The target is bacterial phosphopantetheine adenylyltransferase, an enzyme of coenzyme A biosynthesis. The site spans helices, strands and loops, and mixes charged side chains with nonpolar ones.

Target sequence: MGKRVVYPGTFDPPHYGHLDIVKRSARIFDEVVVAVAKKPRKFLLFDAEERVKMFEKMVEDIPNVEVKMFDCLLVDFMKREGINVIVRGVRLFTDFEYELQIALTNYKLAGVETVFMMPSQEYIHISSTIVRDVASYCGDLDNMVHPYVKQKLREKFNCGS

Starting minibinder, 83 residues: QREEFTEEQREELRRILRAMREAIDEAEPELEDEDDEERRDDLEQSVDLYERVVDAGTGPEGFEDFLREIERRLLRFLRRLLQ

In silico complex, binder last:
């Protein structure tokens, strides 16, 4: 398919589950834009510039991926970028039928399409919430995050070397 | 196709949107994992988009019925989350 797509999220921090979705999208679509949300409602461990840099490090060897920040409605960002397809990672469909209905209707209102991707079995258990929790106890982050992200997490929680 | 909203429809649409925001806010303390946080963020983005449609005064046919259905489903979801 000759399409640019967007993969939006907070990514606080990015992890291998996110990377899995990006790699798979990069094999299917011509270009993938990872769109880091600048002003989410929740307290964040890292600011937007650091989250962008973390994701950039994770994808530096994938030539058709770029990482950008947005601080507006996603649909407005997509319009500015000329993108009309959203990729979203999903784990289960069973409890969120209304969410799928909302997403479909929102995209009809704004002229965009959504592609849902399930993480591979290897990464389906990883979430930013779990990563932050493990990091707060200076636990083992191997196999969860890129080494650059691990370094920044350990610095944030003063986890000695 | 788009339809112009009457003033009565705009008032009702704004009531529905306020109810959705209140429901999202009530659920906030119970949202503890990334999936729930991403769902909350998606809902907030959606409500902001819907407010833009209401403020523009025109929307697709069936927009009010759609918002009522989403409100109903959201309240059902929150009831399960808060149990």
């Amino acid at each position: 398919m000759g399409k640019r797509v967007v993969y939006p999220g907070t990514f606080d921090p990015p992890h291998y589950g996110h990377l899995d979705i990006v790699k798979r999208s990069a094999r299917i679509f011509d270009e993938v834009v990872v769109a880091v949300a600048k002003k989410p409602r929740k307290f964040l461990l890292f600011d937007a510039e650091e989250r962008v840099k973390m994701f950039e490090k994770m994808v530096e060897d994938i030539p058709n991926v770029e990482v950008k920040m947005f601080d507006c409605l996603l649909v407005d960002f997509m319009k500015r970028e000329g993108i009309n397809v959203i990729v979203r990672g999903v784990r289960l469909f069973t409890d969120f039928e209304y969410e799928l209905q909302i997403a479909l209707t929102n995209y009809k209102l704004a002229g965009v399409e959504t592609v849902f991707m399930m993480p591979s079995q290897e990464y389906i258990h990883i979430s930013s919430t779990i990563v932050r929790d493990v990091a707060s106890y200076c636990g083992d982050l191997d196999n969860m995050v890129h080494p650059y992200v691990k370094q920044k997490l350990r610095e944030k929680f003063n986890c000695g070397s | 196709q788009r339809e112009e909203f009457t003033e009565e429809q705009r008032e009702e649409l704004r009531r529905i949107l306020r109810a959705m925001r209140e429901a999202i806010d009530e659920a906030e303390p119970e949202l503890e994992d990334e999936d729930d946080e991403e769902r909350r963020d998606d809902l907030e983005q959606s409500v902001d988009l819907y407010e833009r449609v209401v403020d523009a005064g025109t929307g697709p046919e069936g927009f009010e019925d759609f918002l009522r259905e989403i409100e109903r489903r959201l309240l059902r979801f929150l009831r399960r989350l808060l149990q």

All structures and binding outcomes here are computed predictions, and none is a laboratory measurement. Each mutant is made from the current lead, initially the starting design, and compared with it. Residues belong to the binder unless marked as the target's.

## Mutant 1

What is the predicted binding consequence of Ser46Thr?

Result: None. In helix 2, Ser46 hydrogen-bonds to target Asn106. Threonine, with its extra methyl group, instead rests against target Ile102 and Thr105, apparently an even trade.

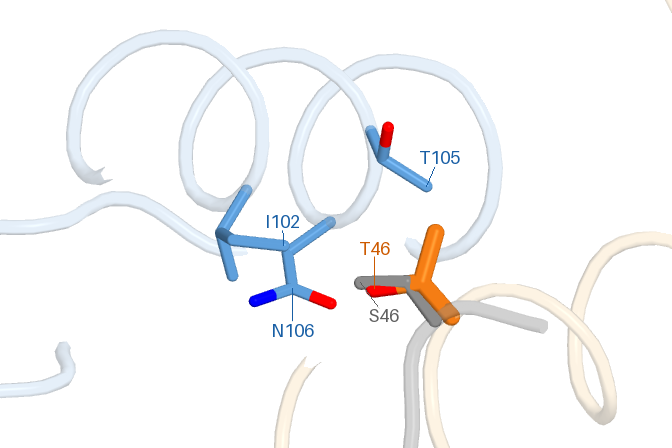
Ser46Thr, with the old side chain gray, the new one orange, and target Ile102, Thr105 and Asn106 blue. Here and below, any dashes link polar atoms that lie close in one sampled model; some don't hold up in repeat predictions, and the text doesn't count them.

## Mutant 2

What would you expect Glu32Leu, Arg39Val, Arg52Tyr and Arg80Gly together to do to binding?

Result: Probably weaken it. Glu32 and Arg80 only graze the target, but Arg39 and Arg52 in helix 2 form salt bridges with target Glu99 and Asp76. Removing those charges may be the cost, though the mutant has no reliable pose to inspect.

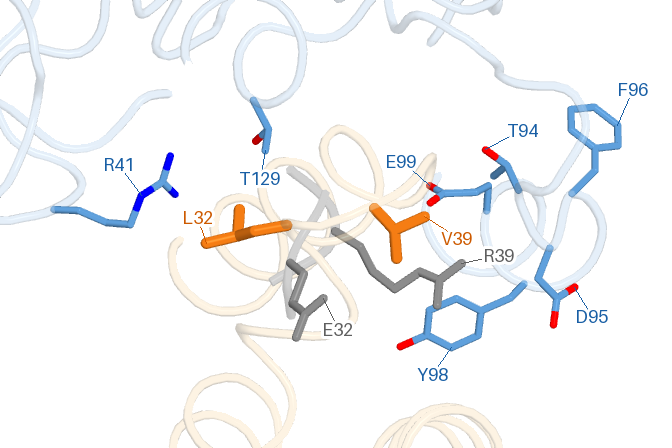
Arg39Val and Glu32Leu, with target Asp95, Tyr98, Glu99 and Thr129.

## Mutant 3

Is Leu49Pro predicted to be affinity-enhancing, affinity-reducing or neutral?

Result: Strongly affinity-reducing, as modelled. Leu49 lies against target Asn106 and Leu109. Proline cannot donate a backbone hydrogen bond and probably disrupts helix 2; no dependable pose emerges.

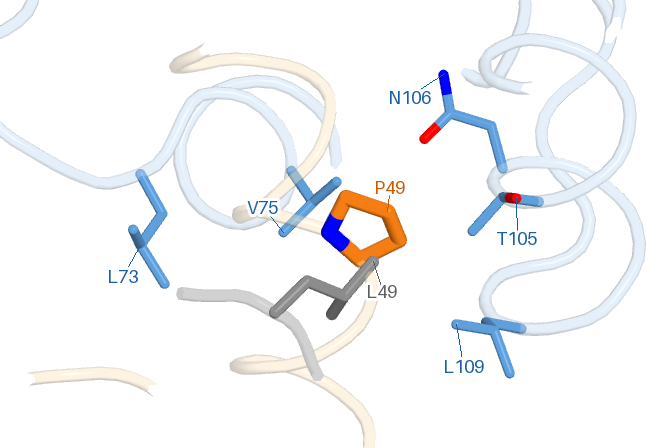
Leu49Pro, with target Leu73, Val75, Asn106 and Leu109.

## Mutant 4

In which direction does Glu37His push predicted binding?

Result: Nowhere much. Helix 2 gives up a salt bridge to target Arg132, and histidine only brushes target Arg41. The binder shifts, and new contacts with target Tyr98, Ile102 and Thr105 may compensate.

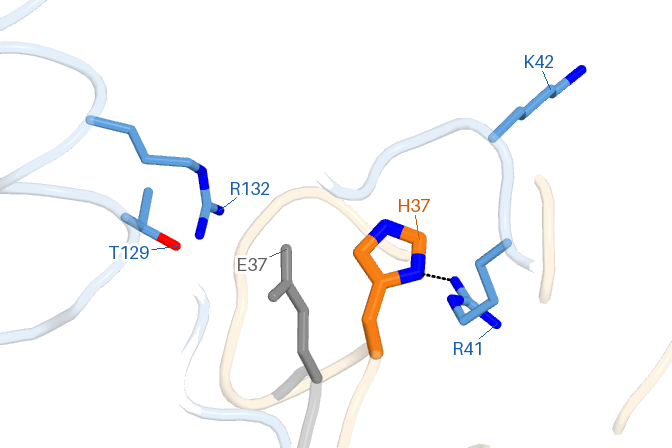
Glu37His, with target Arg41, Lys42, Thr129 and Arg132.

## Mutant 5

Is the Leu49Ile mutant expected to bind better or worse than the current lead?

Result: Worse; predicted binding drops. Isoleucine keeps the contacts with target Asn106 and Leu109 and adds target Val75, so the contacts do not explain the decline. Its branching next to the backbone may suit the helix less well.

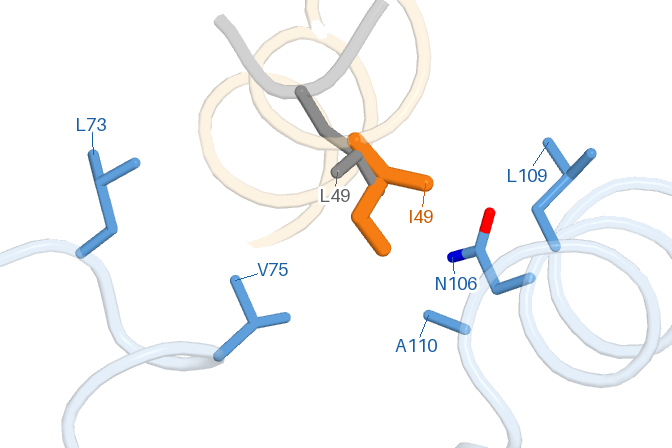
Leu49Ile, with target Val75, Asn106 and Leu109.

## Mutant 6

What is the computed effect of Arg39Phe on binding?

Result: Neutral. The salt bridge to target Glu99 gives way to packing and a backbone hydrogen bond with target Tyr98. The binder moves, and its gains seem offset by losses, including Leu49's contact with target Leu109.

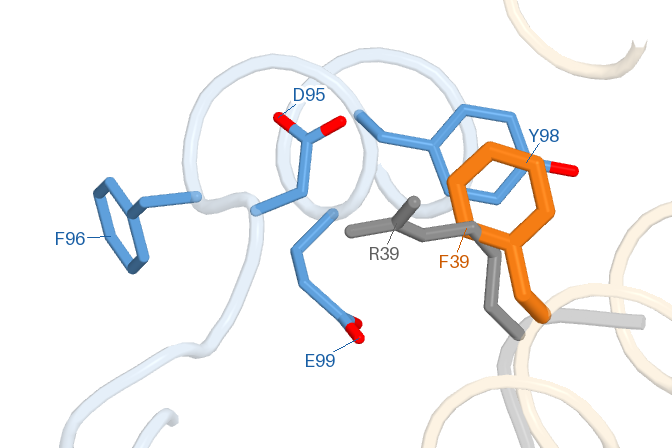
Arg39Phe, with target Tyr98 and Glu99.

## Mutant 7

Which word describes the predicted binding consequence of Asp35Lys, Glu37Asp, Arg39Glu and Phe66Tyr?

Result: Decline. The charge reversals at 35 and 39 remove helix 2's salt bridges to target Arg91 and Glu99. Asp37 still pairs with target Arg132, and Tyr66 in helix 3 adds hydrogen bonds to target Thr105. Replacing an arginine's acidic partner with lysine is a plausible culprit, but is not tested alone.

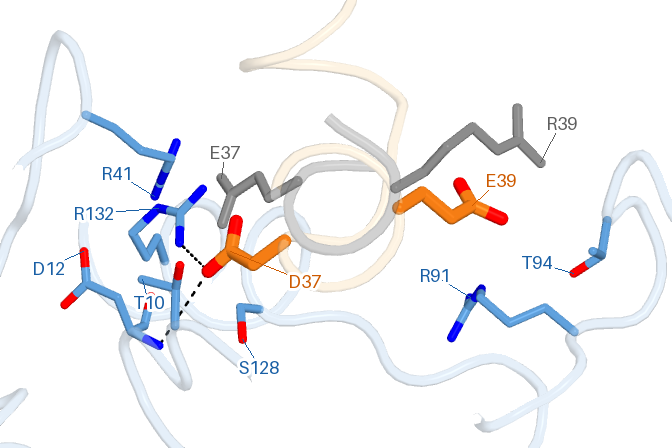
Glu37Asp and Arg39Glu, the old binder overlaid on the new pose, with target Arg91, Thr94 and Arg132.

## Mutant 8

What should Leu31Phe be expected to do to binding strength, if anything?

Result: Probably nothing. Neither side chain at this loop position makes lasting contact with the target, so the larger ring seems to have little to offer.

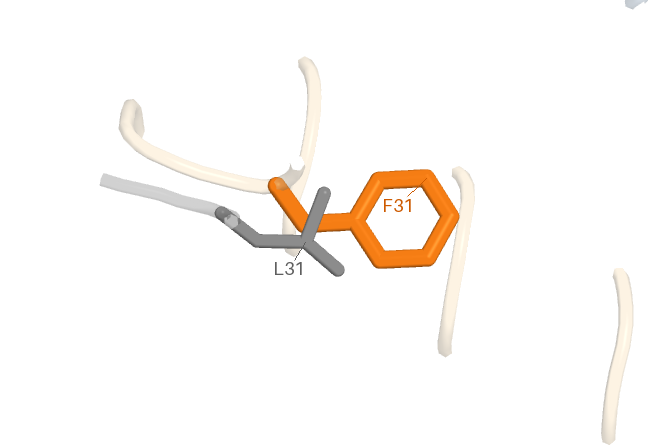
Leu31Phe, with no target residue near enough to draw.

## Mutant 9

How would you classify the predicted effect of Arg40Phe on affinity?

Result: Affinity-enhancing in the prediction, and this becomes the current lead. Arg40 in helix 2 skims target Arg41 and Lys42, while phenylalanine makes no consistent contact. Removing a positive charge beside two others may relieve repulsion. Elsewhere, Glu28 gains a salt bridge to target Lys42, and Leu49 reaches target Val75.

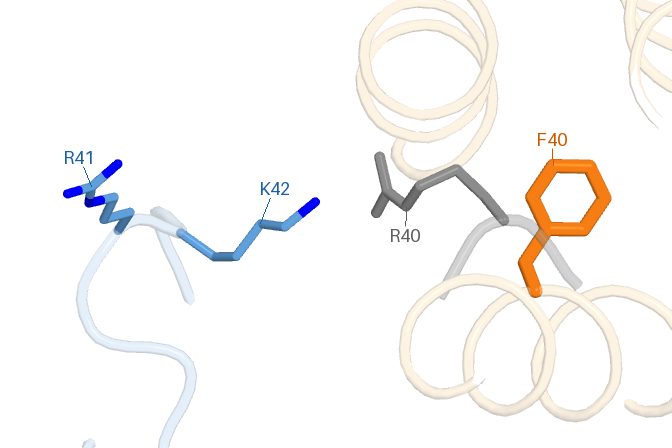
Arg40Phe, with target Arg41 and Lys42.

## Mutant 10

Which way does Ser46Gln move computed binding?

Result: Downward. Glutamine leans on target Ile102, and positions 46 and 50 both lose their hydrogen bonds to target Asn106. Since Ser46Thr sheds the first without harm, losing both may be what matters. Phe66 also parts from target Gln101 and Ile102.

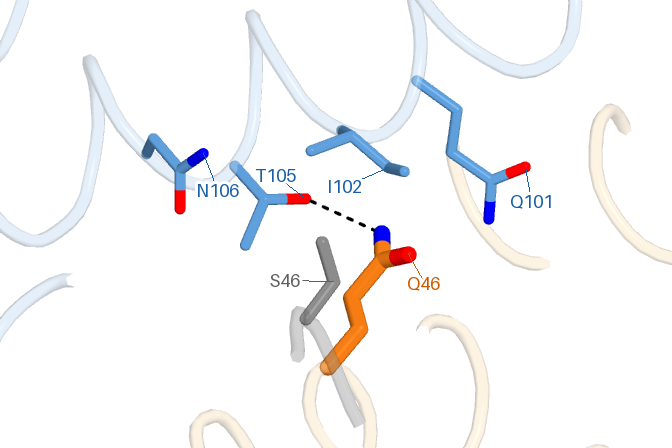
Ser46Gln, with target Gln101, Ile102, Thr105 and Asn106.

## Mutant 11

Is the Gln45Thr mutant predicted to bind better or worse than the current lead?

Result: Neither; it is about the same. In the current lead, Gln45 of helix 2 touches target Phe70 and Leu74. The shorter threonine keeps only the leucine contact, which appears sufficient.

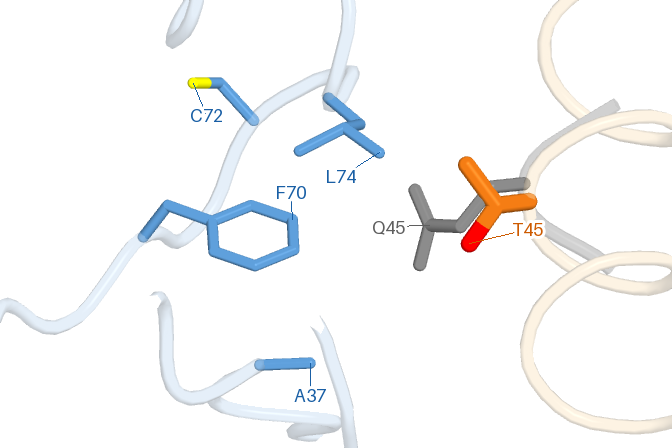
Gln45Thr, with target Phe70 and Leu74.

## Mutant 12

What is the modelled effect on binding of Arg2Leu, Glu28Asp, Glu37Gln and Ile70Asp?

Result: Negative. Position 2 stays peripheral, but shortening Glu28 in helix 1 breaks salt bridges to target Lys39 and Lys42. Gln37 exchanges hydrogen bonds to target Ser128 and Thr129 for contact with target Arg41. In helix 3, a charged aspartate replaces the isoleucine nestled against target Tyr98 and Ile102. Any of these losses could contribute.

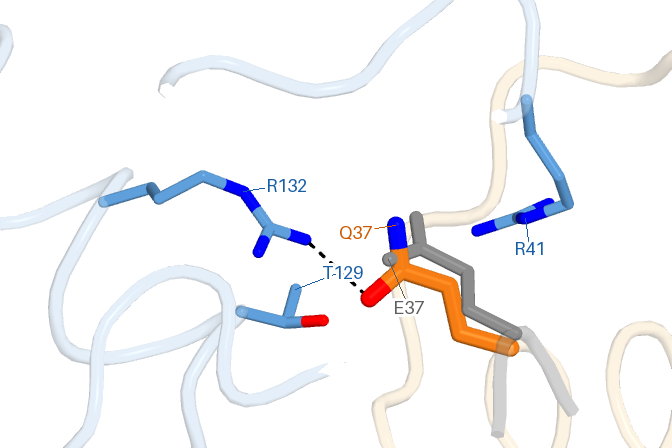
Glu37Gln, the old binder overlaid on the new pose, with target Arg41, Thr129 and Arg132.

## Mutant 13

What does Glu44Tyr mean for predicted binding?

Result: Decline. Glu44 in helix 2 pairs with target Lys39 and Lys42, whereas tyrosine finds no stable partner and the binder shifts. This basic patch seems to prefer an acid here.

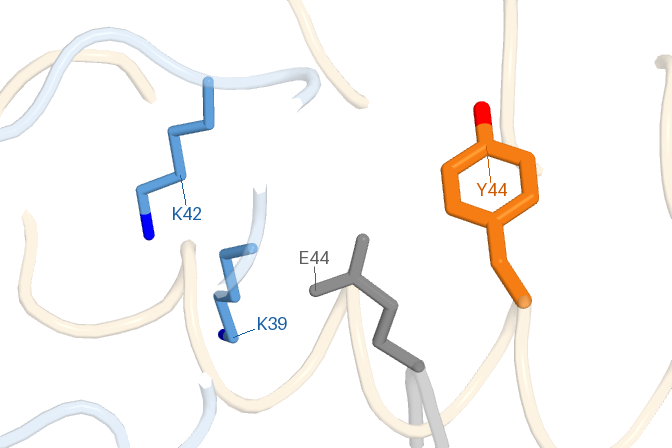
Glu44Tyr, with target Lys39 and Lys42.

## Mutant 14

What would you expect Leu31Ser to do to binding?

Result: Probably nothing. Leu31's backbone now hydrogen-bonds to target Thr129, which serine hardly touches. With both a small polar residue and a large ring tolerated, this loop side chain appears unimportant.

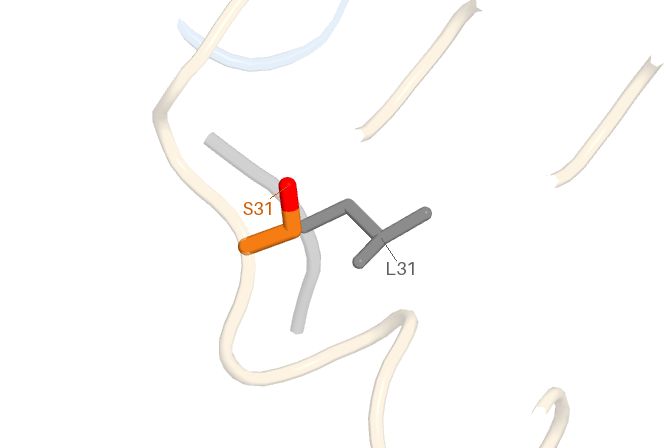
Leu31Ser, with no target residue close enough to show.

## Mutant 15

Is Arg76Glu computed to enhance affinity, reduce it or leave it alone?

Result: Predicted affinity rises, and the change joins Arg40Phe in the current lead. Neither residue at this helix 3 position holds a target contact. Elsewhere, Glu37 and Tyr50 gain packing against target Ser128 and Asn106, while Asp42 loses its salt bridge to target Arg88. The contacts offer no clear explanation.

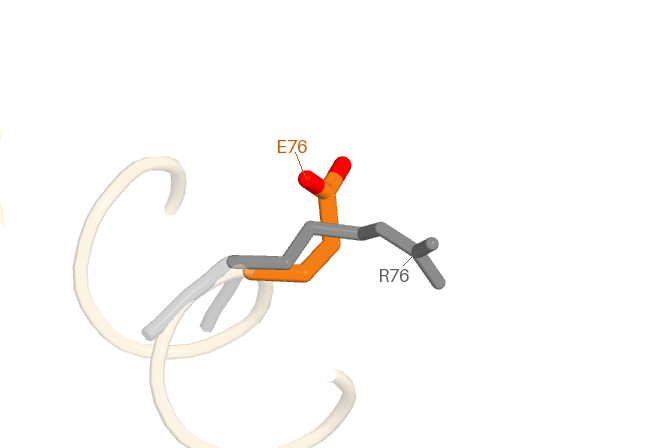
Arg76Glu, with no target residue within drawing distance.

## Mutant 16

With Leu31Ile, Tyr50Trp, Glu69Lys and Arg73Thr, is binding expected to be better or worse?

Result: Worse; modelled binding drops. Trp50 keeps the hydrogen bond to target Asn106 but leaves target Leu109 for Ile102. In helix 3, Thr73 still touches target Tyr98 but lacks the salt bridge to target Asp95, and Lys69 makes little contact. Position 31 loses its backbone bond to target Thr129. The individual effects cannot be separated.

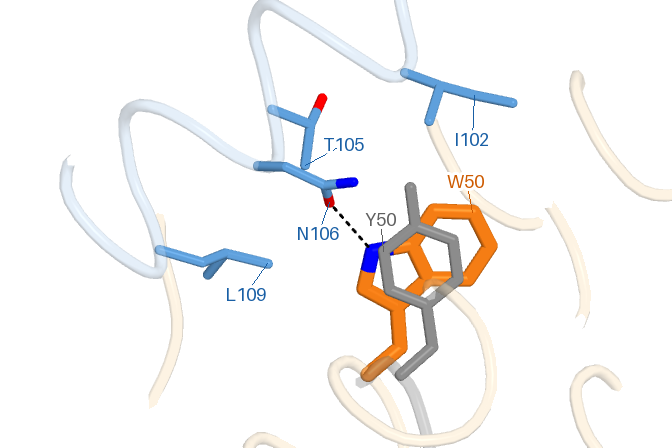
Tyr50Trp, with target Ile102, Asn106 and Leu109.

## Mutant 17

What is the predicted effect on binding of Asp41Leu, Leu43Phe, Ser46Gln and Arg73Leu?

Result: Positive, and all four enter the current lead. Leu41 trades polar bonds with target Thr10 and Lys39 for nonpolar contact with target Ala37 and Pro40. Phe43 settles against target Tyr98, which leucine scarcely reaches. Leu73 forgoes the salt bridge to target Asp95 and lies along target Glu97, Tyr98 and Gln101.

Gln46, unfavorable alone, now hydrogen-bonds to target Thr105 and Asn106, perhaps because the pose shifts. Added nonpolar packing probably helps, but the credit belongs to the combination.

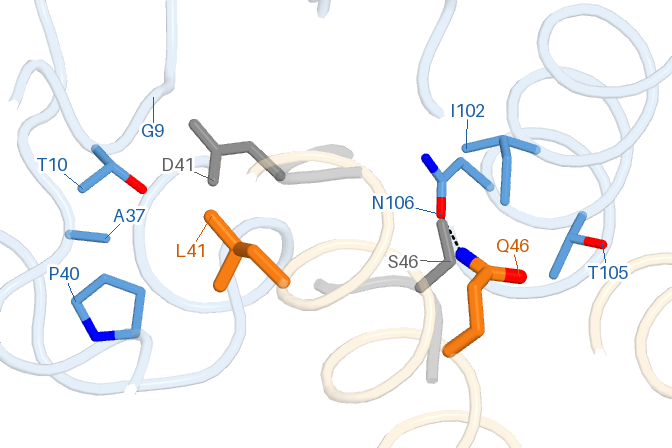
Asp41Leu and Ser46Gln, with target Thr10, Ala37, Pro40, Thr105 and Asn106.

## Mutant 18

In which direction does Val53Thr push predicted binding?

Result: Sharply downward. Val53 in helix 2 sits against target Leu109, and threonine nearly loses that contact. The two are similar in shape, so the likely cost is a hydroxyl replacing a methyl beside a nonpolar surface.

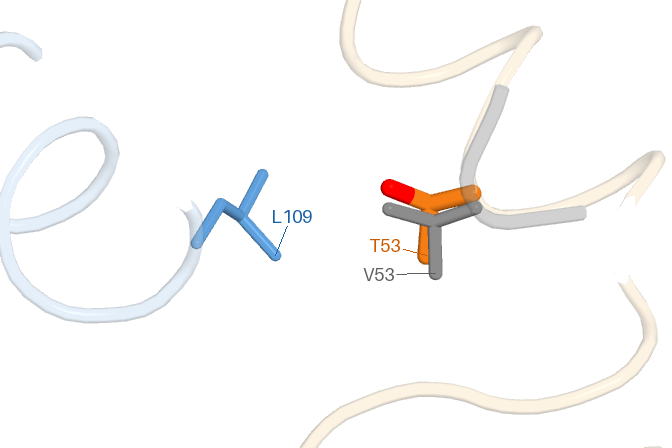
Val53Thr, with target Leu109.

## What does this target want from a binder?

The best design carries Arg40Phe, Asp41Leu, Leu43Phe, Ser46Gln, Arg73Leu and Arg76Glu. It is predicted to be far better than the start, with a confidently modelled interface.

Final sequence: QREEFTEEQREELRRILRAMREAIDEAEPELEDEDDEERFLDFEQQVDLYERVVDAGTGPEGFEDFLREIERLLLEFLRRLLQ

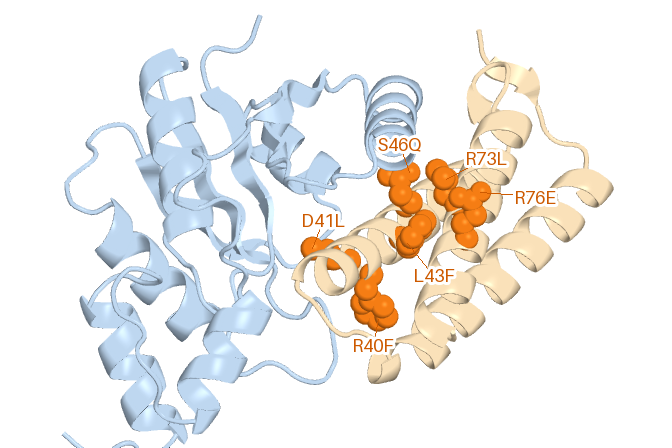
The final complex, target pale blue and binder pale orange, with side chains that differ from the start as orange spheres.

Helix 2 carries most of the interface, supported by helix 3. The predictions favor Leu49 and Val53 against target Leu109, and hydrogen-bonding side chains at 46 and 50 facing target Thr105 and Asn106. They also favor nonpolar residues at 41, 43 and 73 as a set with Gln46.

Near the target's basic residues, they favor glutamate at 44, phenylalanine over arginine at 40, and possibly keeping Glu28 and Asp35. Glu34 hydrogen-bonds to target His15 and His18, though its importance is untested. Glu76 is favored for unclear reasons.

Positions 31, 37, 39 and 45 tolerate the single changes tried. The predictions argue against proline or isoleucine at 49, threonine at 53, tyrosine at 44, and Gln46 introduced on its own.